# Reading a nanobody interface with a ribonuclease P protein

The target is the ribonuclease P protein component from Flavobacteriaceae: MKLTYNKTEKLKSKKEIEALFLKGKSVSAWPLRLVYLKNEKTNKVGVSVSKRNFKLAVDRIRIKRLLREAYRLNKTFLKDNNIEGFSFMILYNNKEMPDFNLINSKVKTLFTKFNDQNSKVKE

The starting binder is a nanobody (VHH) of 117 residues: QLQLVESGGGLVQAGGSMRLSCAASGFISKYLVGWHRQAPGKQRELVAKILGTITYYDDSVKGRFTISRDNTKNTVYLQMNSLKVEDTAVYYCAAYFFEDDDFEEYWGQGTQVTVSS

Modelled complex:
Amino acid sequence: MKLTYNKTEKLKSKKEIEALFLKGKSVSAWPLRLVYLKNEKTNKVGVSVSKRNFKLAVDRIRIKRLLREAYRLNKTFLKDNNIEGFSFMILYNNKEMPDFNLINSKVKTLFTKFNDQNSKVKE
Amino acid sequence: QLQLVESGGGLVQAGGSMRLSCAASGFISKYLVGWHRQAPGKQRELVAKILGTITYYDDSVKGRFTISRDNTKNTVYLQMNSLKVEDTAVYYCAAYFFEDDDFEEYWGQGTQVTVSS
């Protein structure tokens, strides 16, 4: 299976991000939080790290790469559970530098909690 | 670093009205500001959010509650009308800022709202 994070999956539009935070719901798996909102078409995923917690850009870039890698490795969960047409933002809330095993574990937990809250309704 | 202080809570009879205030220690204009509430033994839930002039309300309060902001006073308000016993909770103000490579999240300490029958 090809696990990619391509340009069309990236959440970058200011308007979409504003709508996500204004209207979106969330689930948490400390130190991560997932904000989500139904959209009209395809899954779009963004990642973010607080400048307040990490003043050096290199540290924020490293954490964002870990988040994106964890998304790539776990995106099949979305397909397997018929999760489509959502905008997602994955936030890293801690001030401690994480390792990948922590991030990956918590992304799995976030997707499980998301799916539990958004269980498909039988047609 | 933004500090948020809620005020205006207290005891009110069902059917009554109350206005909560959320005063910020700095400029609030760039933030999405929301009110959340937590009743005893329940999870914290969203009540209302405002970004600029755009507002969002939970269905349980739509038509009864109005969120507004005064950027010159760095204050956000929640006007609560037609209050019900089920509105009893600690009300928290939260402020969010998000950009492509940053986000900020701040919470107040809460103000108690008690609606008596």
């Amino acid at each position: 299976m090809k696990l990619t994070y391509n340009k069309t999956e990236k959440l970058k539009s200011k308007k979409e991000i504003e709508a996500l935070f204004l209207k979106g719901k969330s689930v948490s798996a400390w130190p991560l939080r997932l904000v989500y909102l139904k959209n009209e078409k395809t899954n779009k995923v963004g990642v973010s790290v607080s400048k307040r917690n990490f003043k050096l850009a290199v540290d924020r870039i490293r954490i964002k790469r870990l988040l994106r890698e964890a998304y790539r490795l776990n995106k099949t969960f979305l397909k397997d559970n018929n999760i489509e047409g959502f905008s997602f933002m994955i936030l890293y809330n801690n001030k401690e530098m994480p390792d990948f095993n922590l991030i990956n574990s918590k992304v799995k937990t976030l997707f499980t909690k998301f799916n539990d809250q958004n269980s498909k309704v039988k047609e | 670093q933004l500090q948020l202080v809620e005020s205006g809570g207290g005891l009110v009879q069902a059917g009554g009205s109350m206005r909560l205030s959320c005063a910020a220690s700095g400029f609030i204009s760039k933030y999405l500001v929301g009110w959340h509430r937590q009743a005893p033994g329940k999870q914290r839930e969203l009540v209302a959010k405002i970004l600029g002039t755009i507002t969002y309300y939970d269905d349980s309060v739509k038509g009864r509650f109005t969120i507004s902001r005064d950027n010159t006073k760095n204050t956000v308000y929640l006007q609560m009308n037609s209050l019900k016993v089920e509105d009893t909770a600690v009300y928290y103000c939260a402020a969010y800022f998000f950009e492509d490579d940053d986000f900020e999240e701040y919470w107040g300490q809460g103000t108690q709202v008690t609606v008596s029958s």

Residues are numbered sequentially along each chain, not by an antibody scheme. All structures and effects on binding described here come from computation rather than experiment.

The site on the target has a helical face bearing I17, E18, F21, L22 and K23, and a strand surface that includes R33, V47 to S50, M89, L91 and Y92. Positive charge comes also from loop residues K51 and R52 and helical residues R60 and K64.

In the starting binder, L32 of CDR1 and K49, I54 and Y56 of CDR2 gather around target L22, while CDR3 runs from target F21 across the strands to the basic loop. Each mutant is compared with the parent sequence, meaning the best design up to that point.

## 1. Y56→K

Y56→K, in CDR2, is predicted to leave binding about the same. The tyrosine lies against target L22 and K23, whereas lysine touches only L22, presumably through its hydrocarbon stem. Elsewhere, binder D101 gains a salt bridge to target R68 while several hydrogen bonds disappear, so gains and losses may offset each other. The parent sequence keeps Y56.

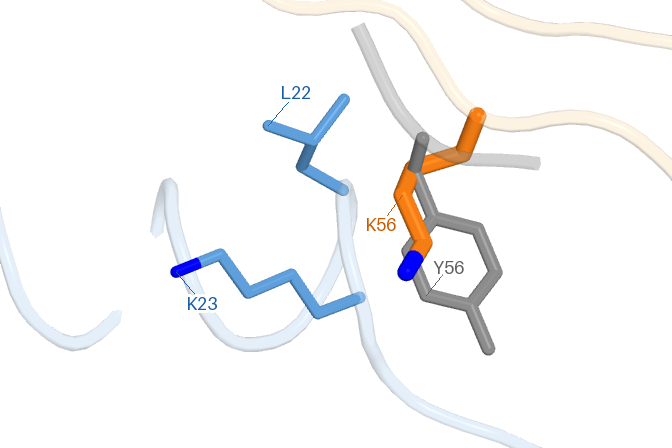
Y56→K beside target L22 and K23, with the old side chain in gray, the new one in orange and target residues in blue. Only one of the repeated predictions is pictured each time, with dashes for its possible hydrogen bonds; the text follows the consensus of the predictions, so the two can differ.

## 2. F103→R

In CDR3, F103→R is predicted to be tolerated, with no clear gain. Phenylalanine covers target S48, V49, S50, L91 and Y92. Arginine covers much the same surface and adds hydrogen bonds to S48, N93 and the Y92 backbone, although binder E105 loses its salt bridge to target R33. A long side chain with a flat end can apparently stand in for the ring. F103 stays.

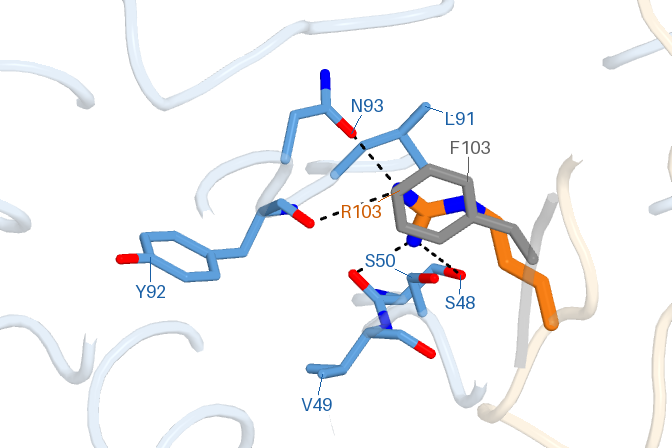
F103→R with target S48, V49, S50, L91, Y92 and N93.

## 3. D101→G

The CDR3 mutation D101→G is predicted to improve binding. Aspartate forms a salt bridge with target K51. Glycine gives this up, and its backbone instead hydrogen-bonds to target S48 and the V49 backbone. Next door, binder D102 gains salt bridges to target R60 and K64, though some hydrogen bonds elsewhere are lost.

Glycine permits backbone angles that other residues disfavor, which may let the loop settle against the strand. A mutation can thus matter through what it allows its neighbors to do. This mutant becomes the parent sequence.

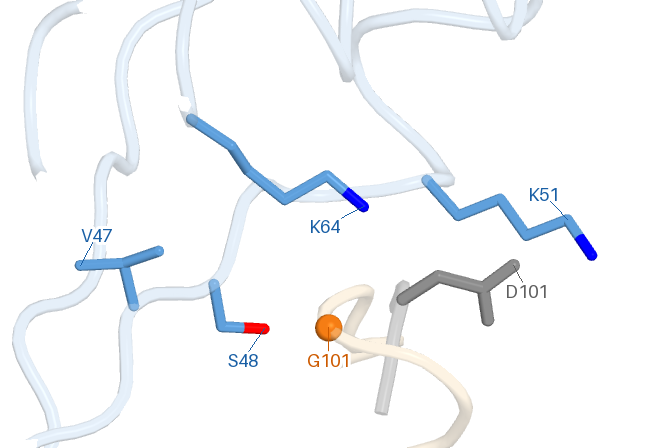
D101→G with target V47, S48, K51 and K64.

## 4. F98→Y

F98→Y, also in CDR3, is expected to enhance affinity. In the current parent sequence, phenylalanine touches target I17 and F21. Tyrosine keeps both and recovers S48 and M89, which F98 reaches in the starting design. No hydrogen bond from the new hydroxyl to the target appears, so better seating of the ring is the likelier explanation. Y98 is carried forward.

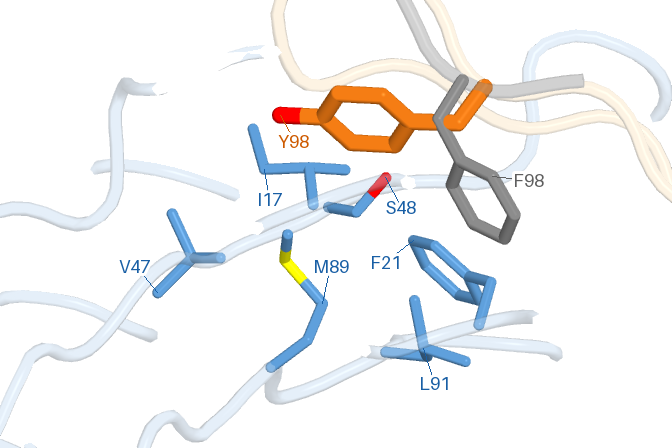
F98→Y among target I17, F21, V47, S48, M89 and L91.

## 5. Y96→F

Removing a CDR3 hydroxyl with Y96→F is predicted to be advantageous. Tyrosine only grazes target R33, whereas phenylalanine rests against target F21. The backbone of binder G101 also gains a hydrogen bond to target K64. The less polar ring probably suits its aromatic neighbor better. Compare position 98: the choice between these two rings depends on their surroundings. F96 joins the parent sequence.

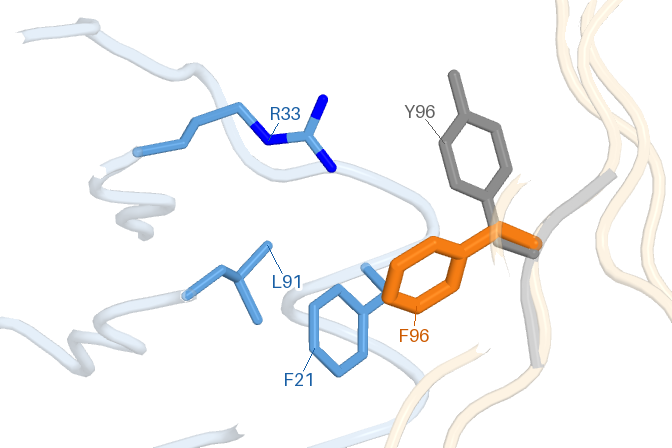
Y96→F near target F21, R33 and L91.

## 6. G52→R

In CDR2, G52→R is predicted to improve binding. Glycine has no lasting contact with the target, but arginine reaches target E18 and forms a salt bridge. Other contacts are unchanged, which suggests that the benefit comes from pairing with this acidic residue on the helix. Binder R52 is kept.

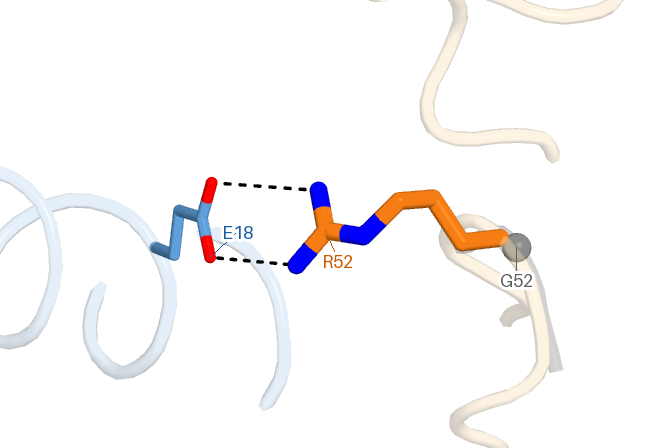
G52→R with target E18.

## 7. F103→Y

Affinity is expected to change little with F103→Y. In the parent sequence, this CDR3 ring now lies across target S48 to S50 and L91 to N93, while its backbone hydrogen-bonds to those of V49 and K51. Tyrosine preserves nearly all of this and adds hydrogen bonds to N93 and the Y92 backbone. These may only repay the cost of taking the hydroxyl out of water. F103 is retained.

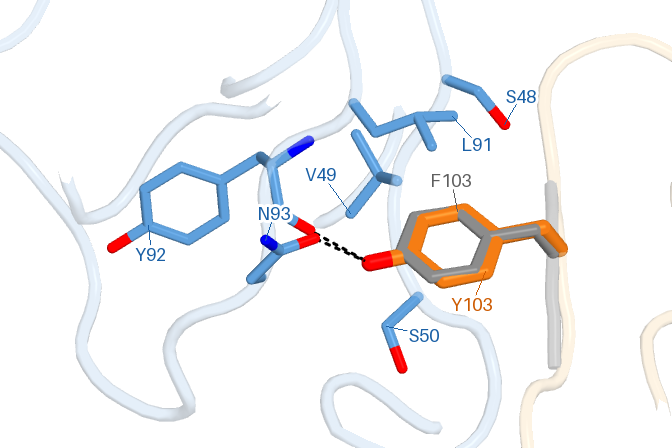
F103→Y against target S48 to S50 and L91 to N93.

## 8. F103→L

F103→L is predicted to impair binding severely. Leucine keeps the backbone hydrogen bonds to target V49 and K51 but none of the ring's packing. Binder F96 also leaves target F21, and binder G101 loses its bonds to target S48 and K64. New hydrogen bonds from binder Y98 and D100 evidently do not compensate. Hydrophobicity alone seems insufficient here, probably because leucine lacks the reach and flat face of the ring. The mutation is dropped.

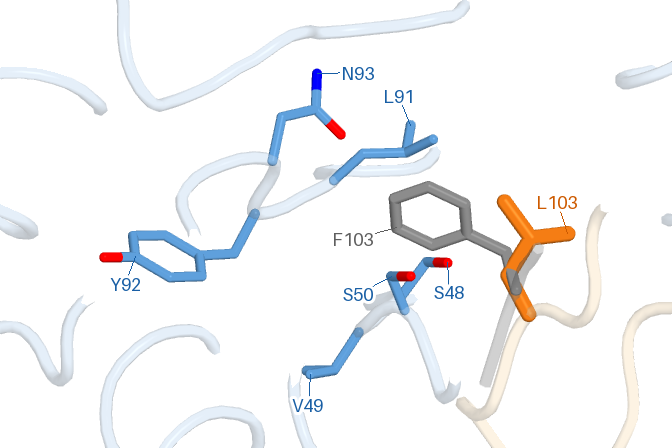
F103→L with target S48, V49, S50, L91, Y92 and N93.

## 9. I54→S

The CDR2 mutation I54→S is predicted to be tolerated. Isoleucine leans on target L22, which the small, polar serine scarcely reaches. Binder L32, K49 and Y56 still surround that leucine, perhaps making this contact dispensable. With no advantage to serine, the parent sequence keeps I54.

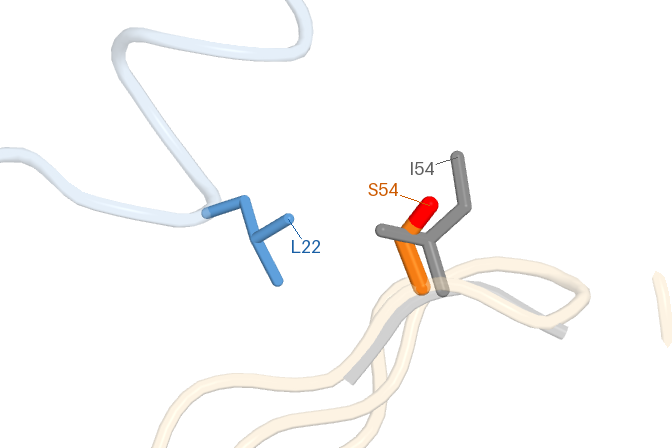
I54→S beside target L22.

## 10. T53→S

T53→S is expected to have no appreciable effect on affinity. Neither residue makes a persistent target contact from this CDR2 position, so the loss of a methyl group probably goes unfelt at the interface. T53 remains.

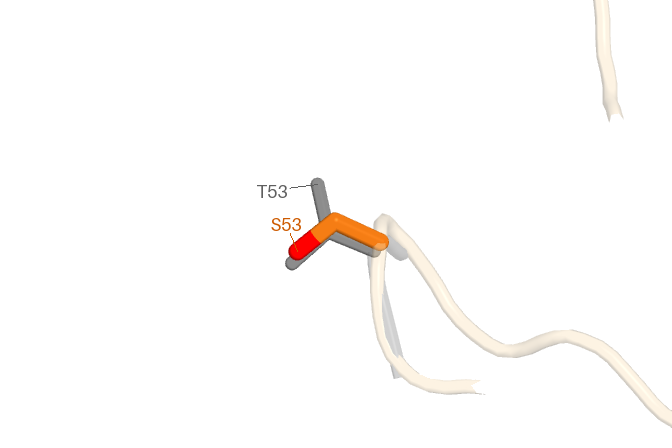
T53→S, with no target residue close enough to be drawn.

## 11. D102→E

Lengthening a CDR3 acid with D102→E is predicted to be neutral for binding. Glutamate preserves the salt bridges to target R60 and K64 but no longer rests against K51. Binder G101 also loses its hydrogen bonds to target S48 and K64. The flexible basic side chains may accommodate the extra length at little cost. The parent sequence is unchanged.

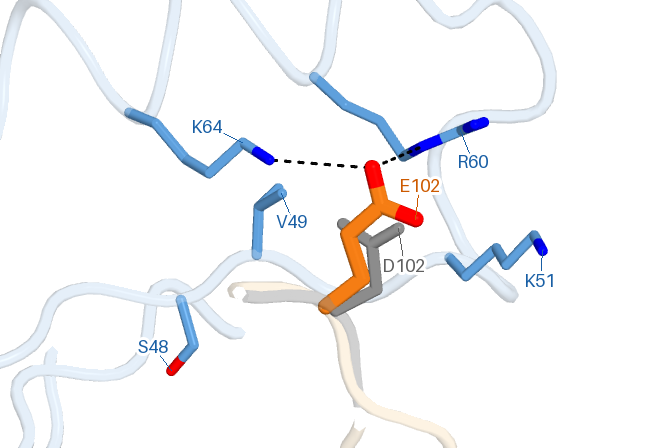
D102→E with target S48, V49, K51, R60 and K64.

## 12. D102→N

D102→N removes the charge and is predicted to be tolerated. Asparagine sits against target K51 and R60 as aspartate does, and hydrogen bonds replace the salt bridges to R60 and K64. Taken with the glutamate mutant, this suggests that a polar partner for these basic residues is enough, even without a formal charge. D102 stays.

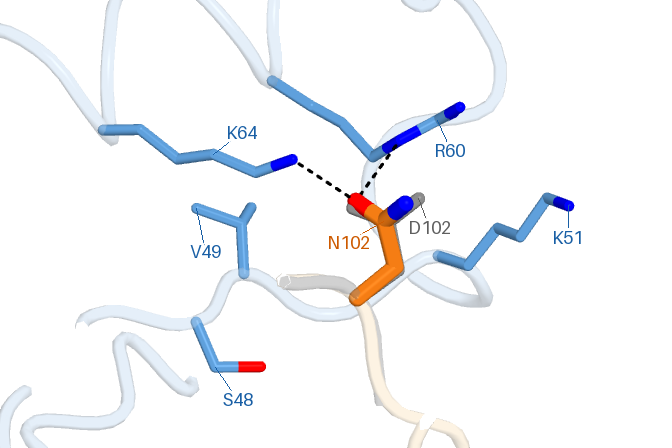
D102→N with target S48, V49, K51, R60 and K64.

## 13. Y56→N

Back in CDR2, Y56→N is expected to leave affinity much as it is. Asparagine gives up the tyrosine's contact with target K23, but still touches L22 and hydrogen-bonds to its backbone. Since lysine is also tolerated, this position does not appear to need an aromatic ring. Y56 is retained.

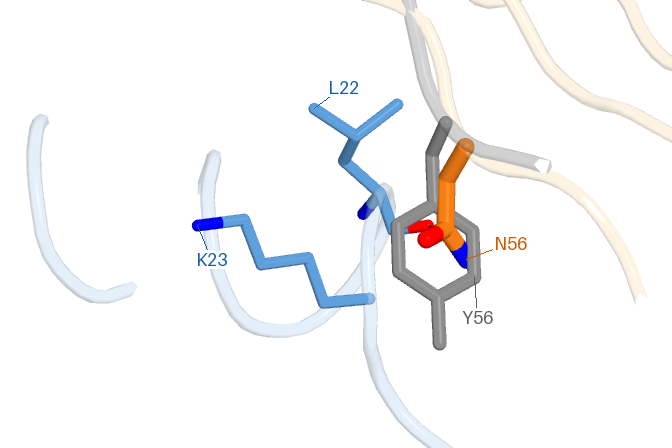
Y56→N beside target L22 and K23.

## 14. Y98→A

Y98→A is predicted to be highly damaging. The CDR3 tyrosine spans target I17 and F21 on the helix and S48 and M89 on the strands, while alanine merely brushes F21. The backbones of binder D102 and F103 gain hydrogen bonds to target S48, and that of G101 loses its bond to target K64. Removing the ring probably leaves a gap that such adjustments cannot fill. The parent sequence keeps Y98.

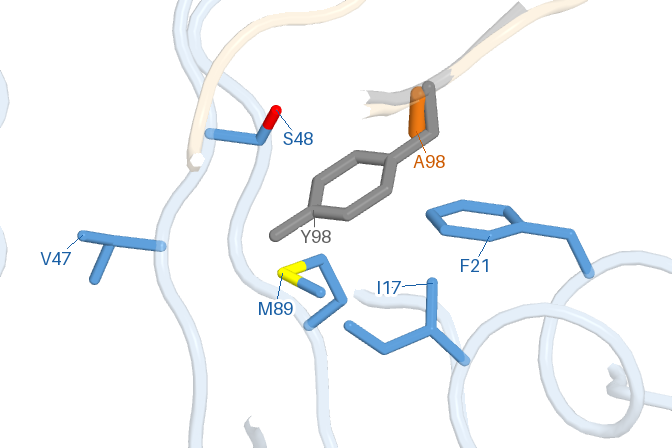
Y98→A among target I17, F21, V47, S48 and M89.

## 15. F103→I

The mutation F103→I is expected to reduce affinity. Isoleucine holds the backbone pairing with target V49 and K51, but its packing shrinks to S48 and L91. Binder E105 loses its salt bridge to target R33, and binder G101 its bonds to target S48 and K64. The partial coverage may explain why the penalty is milder than with leucine, although neither branched side chain reaches target Y92 as phenylalanine, tyrosine and arginine do. F103 stays.

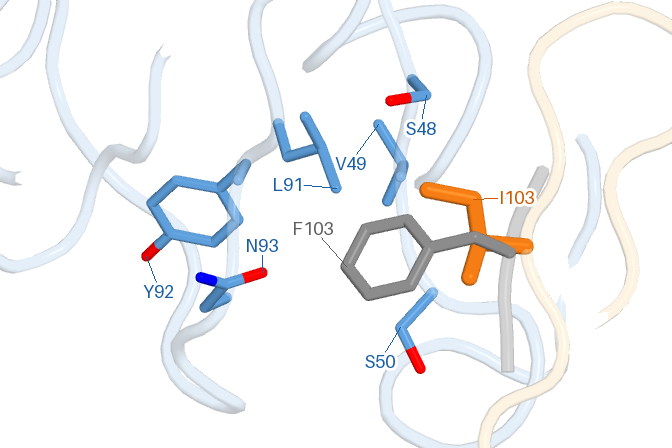
F103→I against target S48 to S50 and L91 to N93.

## 16. L32→V

In CDR1, L32→V is predicted to make little difference to binding. Leucine nestles against target F21 and L22, whereas the shorter valine makes only glancing contact. Other binder residues still cover both, which may be why the loss is absorbed. The mutation is not carried forward.

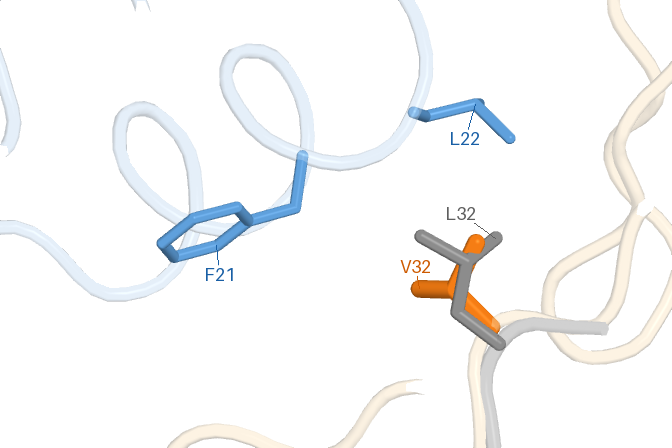
L32→V near target F21 and L22.

## 17. K49→Y

K49→Y, in CDR2, is expected to reduce affinity sharply. Lysine lies along target L22 and donates a hydrogen bond to the F21 backbone. Tyrosine loses that bond and hardly meets either residue. In CDR3, a backbone hydrogen bond to target K64 shifts from G101 to D100. A rigid ring probably cannot follow the lysine's path to the carbonyl, though this mutant alone cannot separate shape from charge. K49 is kept.

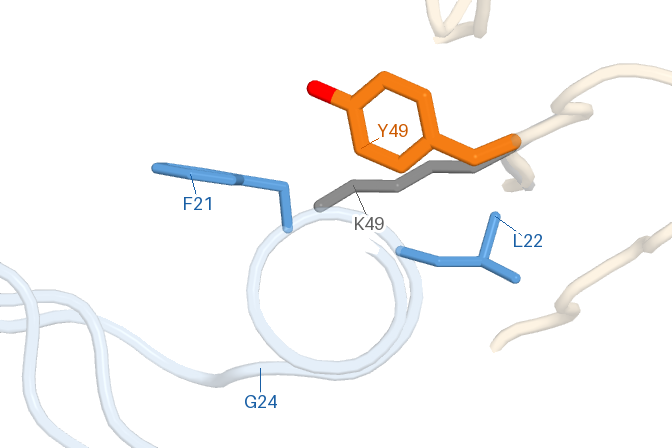
K49→Y with target F21, L22 and G24.

## The resulting design

The best design of the series carries G52→R, Y96→F, F98→Y and D101→G, and is predicted to bind far better than the starting nanobody. Its interface is modelled with confidence.

Its sequence is: QLQLVESGGGLVQAGGSMRLSCAASGFISKYLVGWHRQAPGKQRELVAKILRTITYYDDSVKGRFTISRDNTKNTVYLQMNSLKVEDTAVYYCAAFFYEDGDFEEYWGQGTQVTVSS

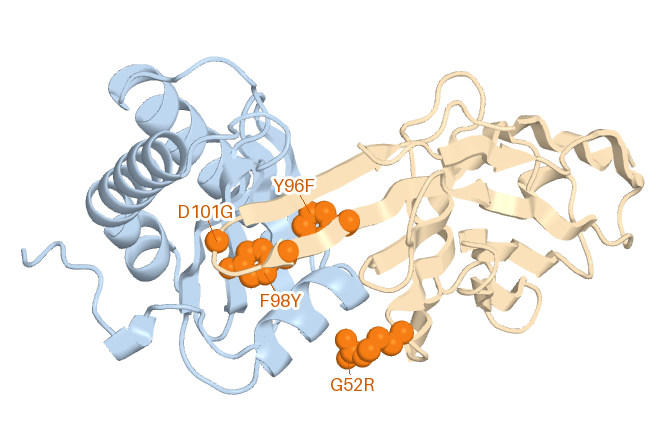
The whole final complex, with the target in pale blue, the binder in pale orange and the side chains that differ from the start as orange spheres.

## What this target wants from a binder

The predictions favor large, flat side chains in CDR3. Binder position 98 spans the target's helix and strands, and does best with tyrosine among the residues tried. Position 103 covers the strand surface with phenylalanine or tyrosine, and arginine also serves in the starting background. At 96, phenylalanine against target F21 is preferred to tyrosine.

Among polar contacts, the models favor glycine at binder position 101, whose backbone pairs with target V49, followed by an acid or amide at 102 facing target R60 and K64. In CDR2, they favor lysine at 49 for the backbone of target F21 and arginine at 52 for target E18. Binder positions 32, 53, 54 and 56 accept the substitutions tried, at least one at a time.

The changes to avoid, according to the predictions, are cutting binder position 98 back to alanine, placing a branched aliphatic side chain at 103, and exchanging the lysine at 49 for tyrosine.